A tryptophan in a loop marks one end of an otherwise largely helical binding site. It belongs to the target, a WXG100 family type VII secretion target from Micromonospora, which a 71-residue minibinder meets with two helices.

Target sequence: MATPYHADHATLRVAADRVRATHDDLGSELRRVGGAVDELAETWSGAGASKYQDLVRRWRHDVERLLEELHVMAEMLDRSAAGQQDSDEGELTALRRVVDALNPPPEAES

Starting binder: MVDETTKEKKSELLEFISAVISKLEKFLSSLDEDNPIAGPLKSRVRSALESHREDKDELESILEAVEEELE

Folding the sequences together gives this model.
Amino acid sequence: MATPYHADHATLRVAADRVRATHDDLGSELRRVGGAVDELAETWSGAGASKYQDLVRRWRHDVERLLEELHVMAEMLDRSAAGQQDSDEGELTALRRVVDALNPPPEAES
Amino acid sequence: MVDETTKEKKSELLEFISAVISKLEKFLSSLDEDNPIAGPLKSRVRSALESHREDKDELESILEAVEEELE
């Protein structure tokens, strides 16, 4: 019987801690850069500044999306580690759906 | 010359993007293949890394163009 999947609740807790630590680190970096970027936007204008502001907006959105995904993943890993693994197939299905949402299959162009 | 505060703030964004890239690289390397959700999570993190690296390259190009504008 190969069921290391459930026997490793401590491994899930360590993974949740690592995800949470990364989330907090990225959040701190985002807050630091936000202030500097906002100040620059008040004093700099022109075509170069517009490109810079577009880049910053896209980058901040990407980081914010990643932060939300990490937050959800850490919560799901914590629930799995906290002994909800006896809850069975329902919890595993929910965790799998979160993972699938974080990594959707590539869509073919029509 | 040019506004030193403006140059410092532009360099700060480049440093912050580099720090995000570094943190994601460390996170990616800390995920073991034995973790049952490591594959999909790694794929998402690799995609984010690629996006941030592209943003860093684009920022560098913008900063070069701005330096010519500032003379």

Every structure and effect on binding here comes from computation, not experiment. Mutations are always in the binder, and each variant builds on the running best, initially the starting design.

## Variant 1

Benchmarked against the running best, L13->Y with S51->G ranks lower for predicted binding. Binder L13 originally rests against target V33 and Y52, while binder S51 hydrogen-bonds to target D62. The variant yields no reliable pose, so crowding by tyrosine or helix loosening by glycine remains conjecture.

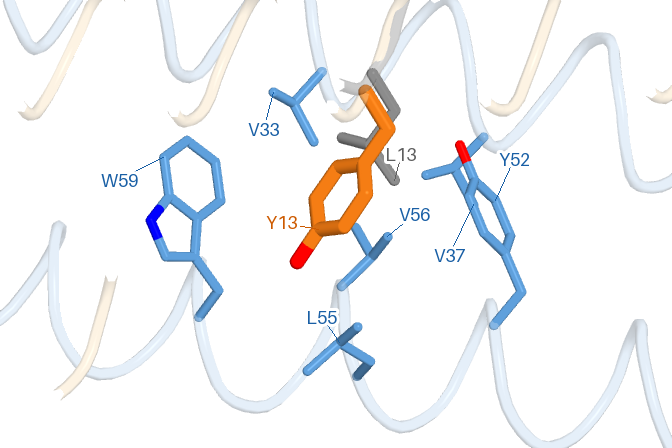
L13->Y near target V33, Y52 and W59, with the old side chain gray, the new one orange and target residues blue. Dashes in these pictures mark polar contacts in a single prediction; the text goes by what most predictions agree on, which may be fewer bonds.

## Variant 2

A38->L with A48->S is expected to strengthen the complex. Leucine reaches target A15, where alanine had no steady contact, and serine firms up a marginal contact with target L66. Closer packing may explain the gain, though neither mutation is tested alone. Both carry forward.

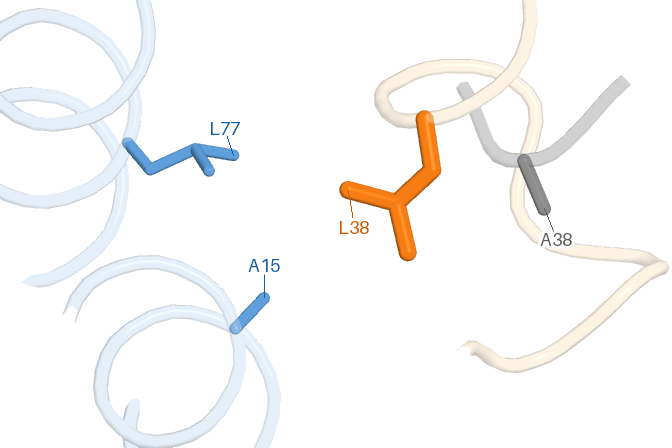
A38->L beside target A15 and L77.

## Variant 3

The predicted effect of K10->Y, L59->P and V66->K is roughly neutral. Position 10 trades target W44 for Y52 and L55, hydrogen-bonding to the Y52 backbone. Proline loses target Y52 and only grazes L55, while the new lysine lets go of target W44. Gains and losses may cancel, and the running best stands.

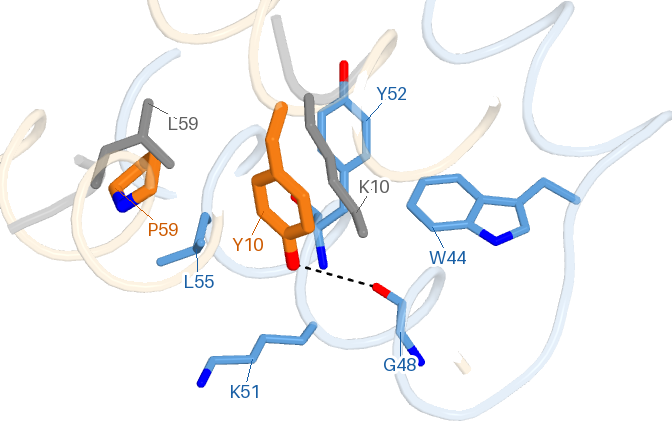
K10->Y and L59->P near target W44, Y52 and L55, with the old binder laid onto the new pose.

## Variant 4

Against the running best, K10->L with R44->Q ranks higher for predicted binding. Leucine keeps lysine's contact with target W44 and adds L40 and Y52, a patch that plausibly suits a nonpolar side chain. Glutamine stays against target M73 but gives up arginine's salt bridge to E69. Their contributions cannot be separated, and both are kept.

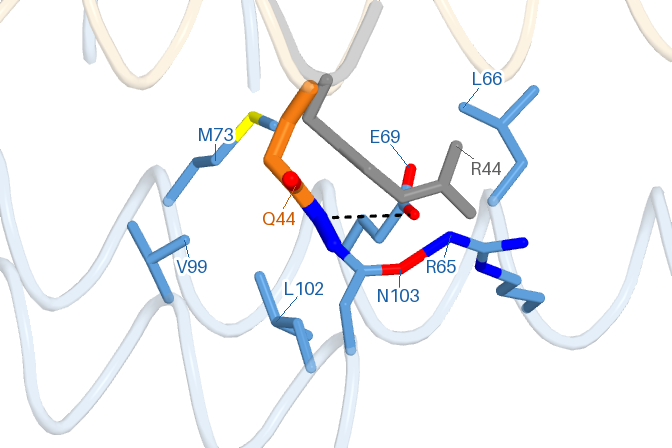
R44->Q near target R65, E69 and M73.

## Variant 5

I17->Y with I37->L is expected to weaken the complex greatly. Beforehand, binder I17 lies against target W59, and binder I37 against target L95. No dependable pose emerges to show which mutation does the damage.

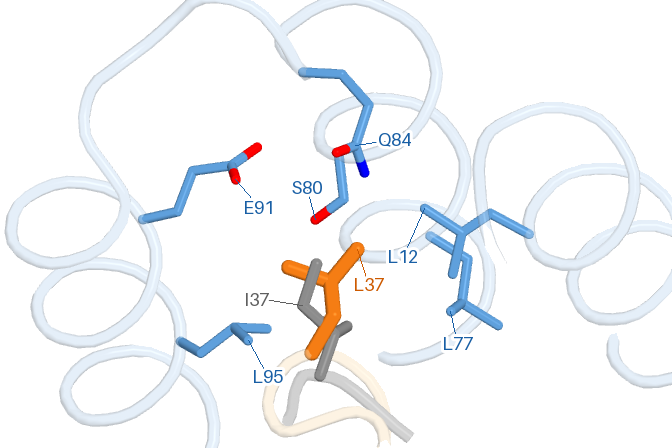
I37->L near target L12, L77 and L95, with the variant laid onto the earlier design's pose.

## Variant 6

The computed effect of D32->N with P36->L is about neutral. Loop position 32 has no stable target contact either way, and position 36 loses only a glancing touch on target L92. These peripheral mutations are not kept.

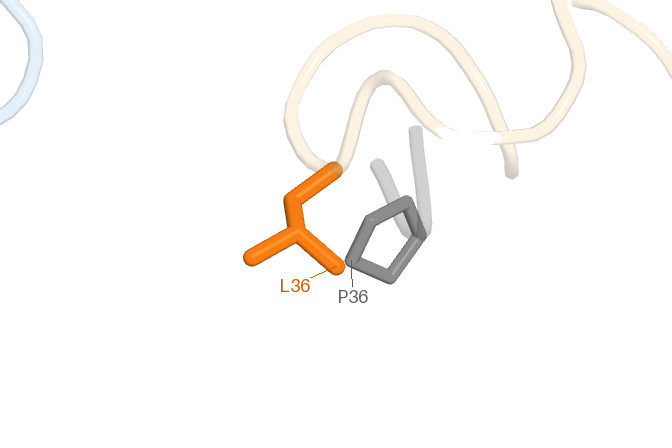
P36->L, with the old binder laid onto the new pose and no target residue close enough to draw.

## Variant 7

Compared with the running best, F27->L ranks higher for predicted binding. Leucine retains phenylalanine's contact with target V19 and adds R18. The smaller, more flexible side chain may fit this stretch of helix better than a rigid ring. This lone mutation earns the credit and carries forward.

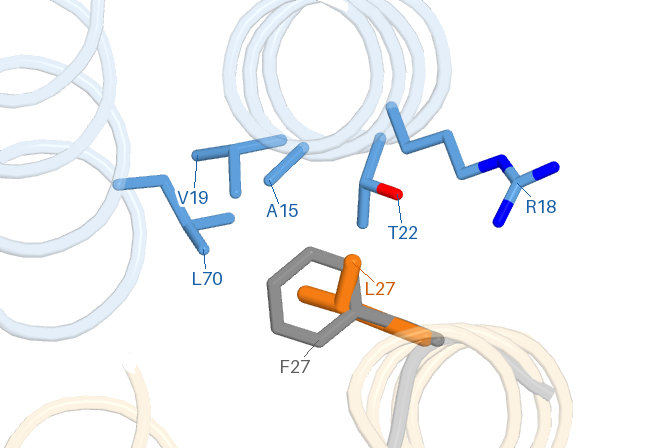
F27->L beside target R18, V19 and T22.

## Variant 8

E12->R with S51->T is expected to leave binding essentially unchanged. Position 12 only brushes target V33 and A36 with either charge, suggesting that charge matters little there. Threonine sits more closely against target D62 than serine does, without displacing the running best.

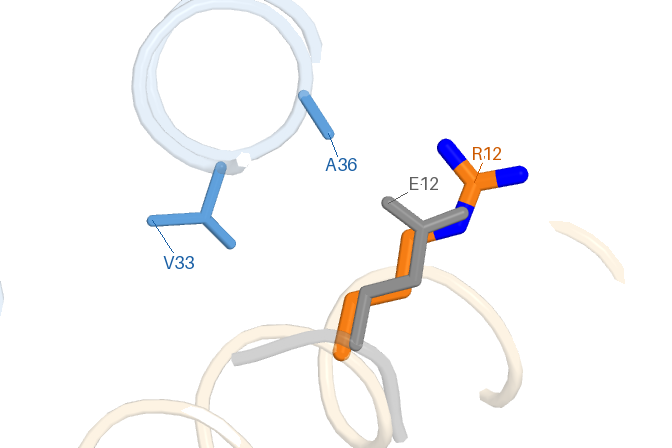
E12->R near target V33 and A36.

## Variant 9

The predicted effect of K9->R with L27->F is a large reduction in binding. Arginine preserves the salt bridge to target E39 and the contact with L40, adding A36. Phenylalanine, like leucine, touches target R18 and V19. Elsewhere, binder L31 loses target A15, and binder L41 loses target L77. Variant 7 makes the restored ring a suspect, but arginine may contribute.

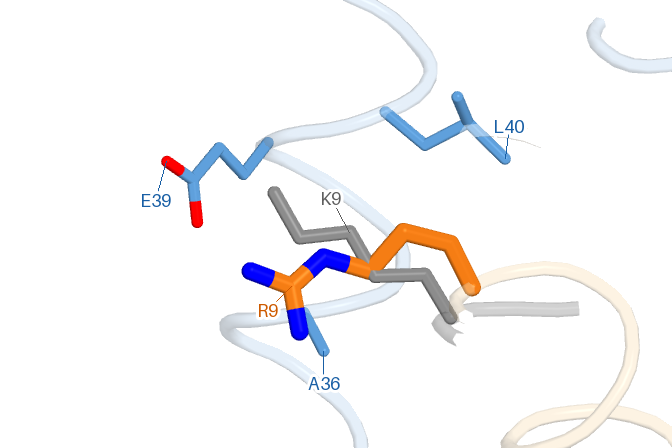
K9->R beside target A36, E39 and L40.

## Variant 10

Benchmarked against the running best, F16->H with I37->A ranks lower for predicted binding. Binder F16 spans target E29, L30, V33, W59 and V63. Histidine hydrogen-bonds to E29 and touches R32 and V33, but abandons the other three. Alanine scarcely reaches target L12, whereas isoleucine meets L12, L92 and L95. Lost hydrophobic packing at either position could be responsible.

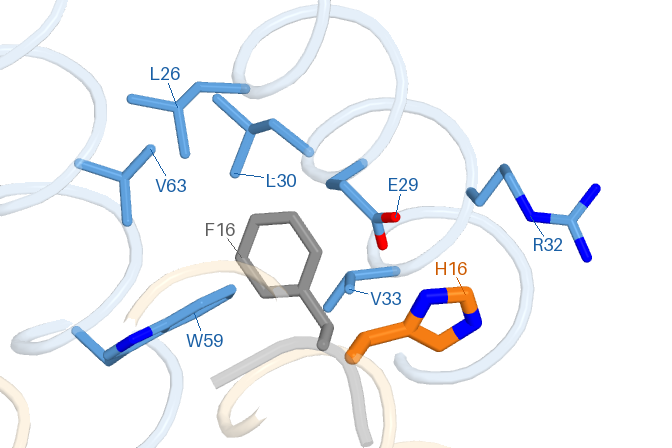
F16->H among target E29, L30, V33, W59 and V63.

## Variant 11

E12->L with K23->Y is expected to leave binding about the same. Position 12 still only skims the target around V33 and A36. Tyrosine keeps lysine's packing against target D25 and L26 but forfeits salt bridges to D25 and E29, which therefore seem dispensable in this combination. Neither mutation is retained.

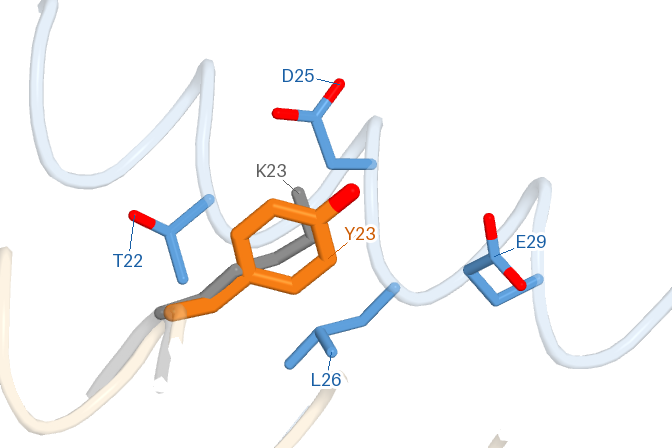
K23->Y near target D25, L26 and E29.

## Variant 12

The modelled effect of E12->R with I17->L is about neutral. Arginine replaces glutamate's faint contacts with a hydrogen bond to the backbone of target R32. Leucine meets target W59 as isoleucine does, suggesting that either aliphatic shape serves. The running best stays.

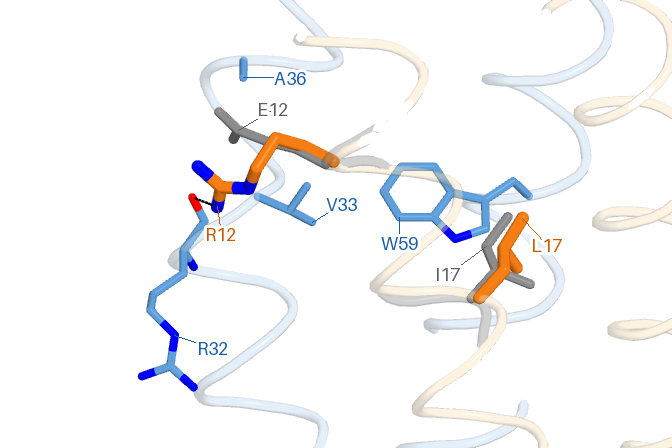
E12->R and I17->L near target R32, V33, A36 and W59.

## Variant 13

Against the running best, the combination of T5->S, E12->L and V45->P ranks higher for predicted binding. Its direct contacts explain little: position 5 has no steady partner, and positions 12 and 45 still only graze the target, near A36 and M73 respectively. Elsewhere, binder L27 gains target T22, and binder L38 gains target A15 and L77, so the helices may settle differently. All three mutations carry forward.

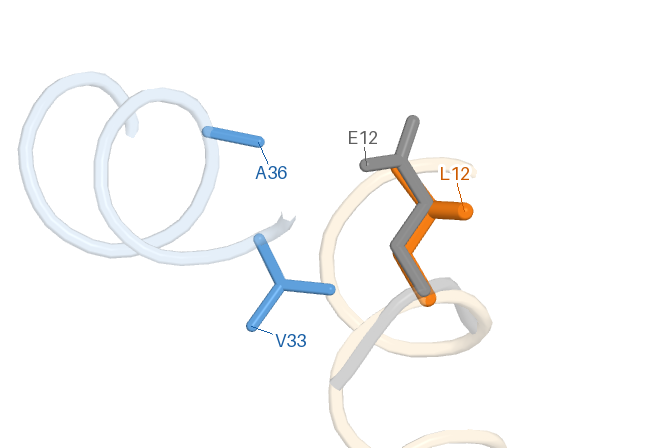
E12->L near target V33 and A36.

## Variant 14

Together, L13->K, K23->R and D55->N are expected to weaken the complex severely. Lysine keeps leucine's contacts with target V37 and W59 and adds Y52, putting a charge in largely nonpolar surroundings. Arginine loses the salt bridge to target D25. Asparagine replaces a like-charge approach to target D62 with a hydrogen bond, but loses target W59 and the R58 salt bridge. Burying lysine is a plausible cost, though not an isolated one.

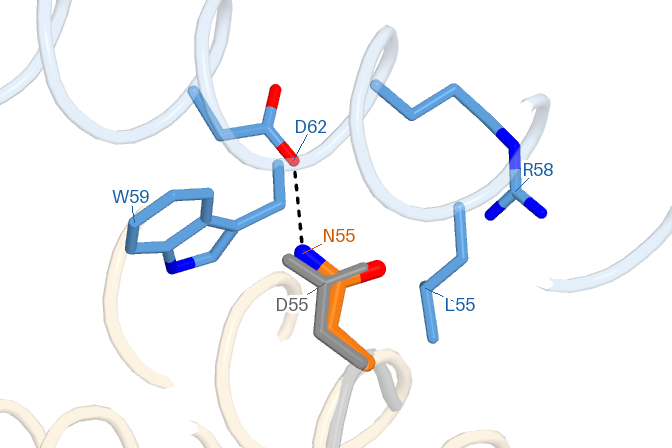
D55->N among target L55, R58, W59 and D62.

## Variant 15

The predicted effect of L41->W is a reduction in binding. Leucine nestles against target M73, M76 and L77. Tryptophan keeps both methionines and reaches V72 and R96, but loses L77. The large ring probably fits less well, despite its wider reach.

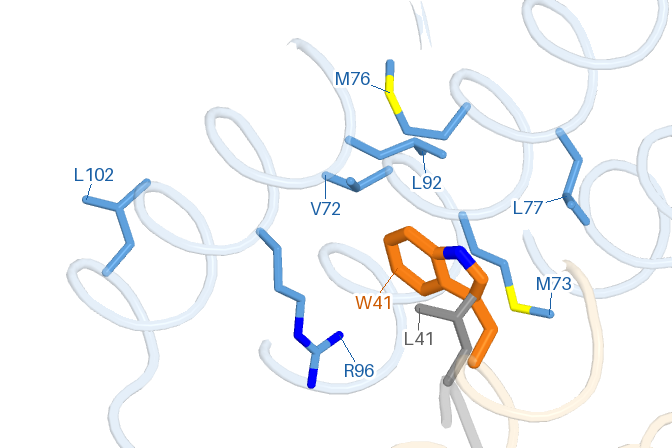
L41->W among target V72, M73, M76, L77 and R96.

## Variant 16

Compared with the running best, V66->D ranks lower for predicted binding. Both side chains touch target W44, but aspartate likely pays to shed water beside the ring. Lysine here was tolerated alongside other mutations in variant 3, so the penalty may not extend to every charged residue.

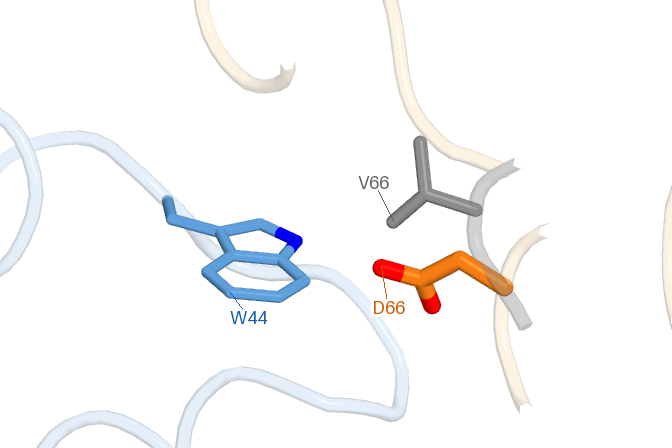
V66->D beside target W44.

## Variant 17

L24->I is expected to leave binding much as it is. Isoleucine keeps the contact with target L66 and adds L70, yet the similar hydrophobic bulk apparently does the same job. Leucine stays.

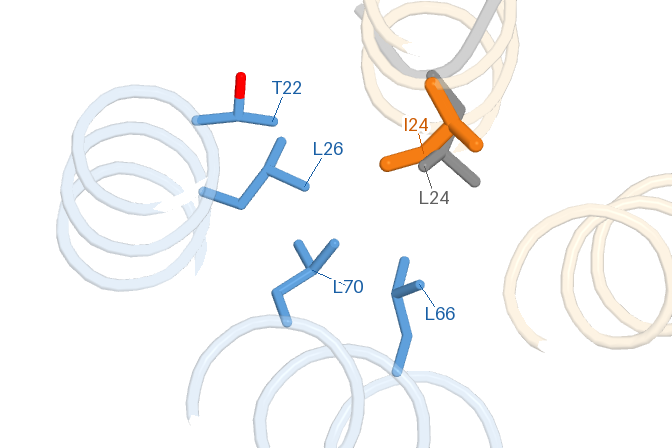
L24->I near target L66 and L70.

## Variant 18

The computed effect of L59->V is roughly neutral. Both residues lean on target L55, so the shorter side chain seems sufficient. The running best is unchanged.

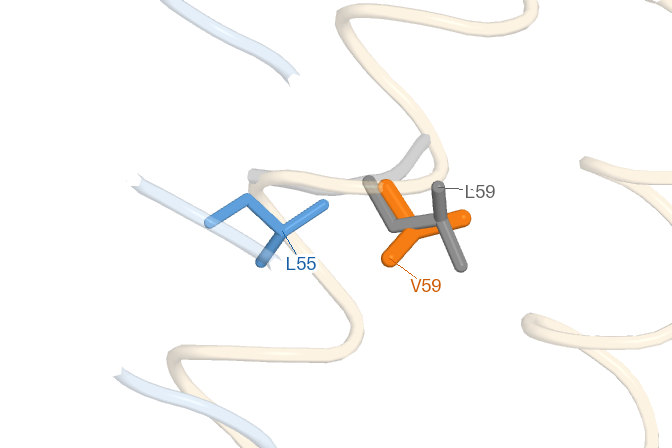
L59->V beside target L55.

## What the target wants

The best design overall is variant 13, which ranks far above the start for predicted binding and has a confidently modelled interface. It carries T5->S, K10->L, E12->L, F27->L, A38->L, R44->Q, V45->P and A48->S.

Final binder: MVDESTKEKLSLLLEFISAVISKLEKLLSSLDEDNPILGPLKSQPRSSLESHREDKDELESILEAVEEELE

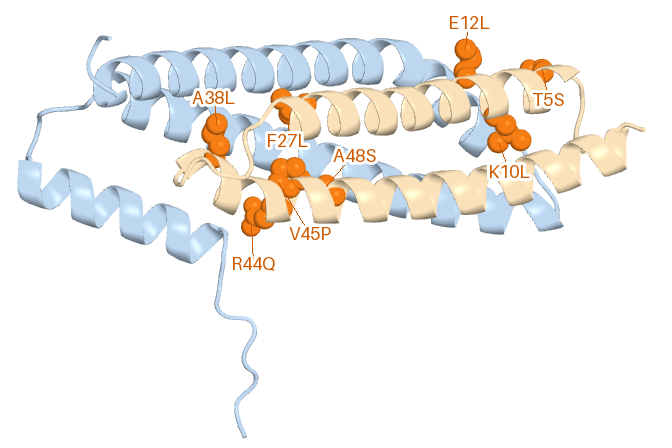
The final complex, with the target pale blue, the binder pale orange and side chains that differ from the start as orange spheres.

The predictions favor a long hydrophobic face. At one end, binder L10, I62 and V66 gather around target W44. In the middle, binder L13, F16 and I17 cover target W59. At the other end, binder L27 meets target R18, V19 and T22, while binder I37, L38 and L41 cover the patch formed by target L12, A15, M73, M76 and L77. Alongside this face, binder K23 pairs with target D25, and binder D55 and E58 with target R58.

Single mutations give the firmest predicted preferences: leucine over phenylalanine at binder position 27, leucine over tryptophan at 41, and valine over aspartate at 66, with similar aliphatic residues interchangeable at 24 and 59. Combined mutations more tentatively favor leucine at 10 and 38, and argue against tyrosine or lysine at 13, tyrosine at 17, histidine at 16, and alanine or leucine at 37. Overall, the predictions favor well-fitting nonpolar side chains and discourage oversized rings or charges within the hydrophobic face.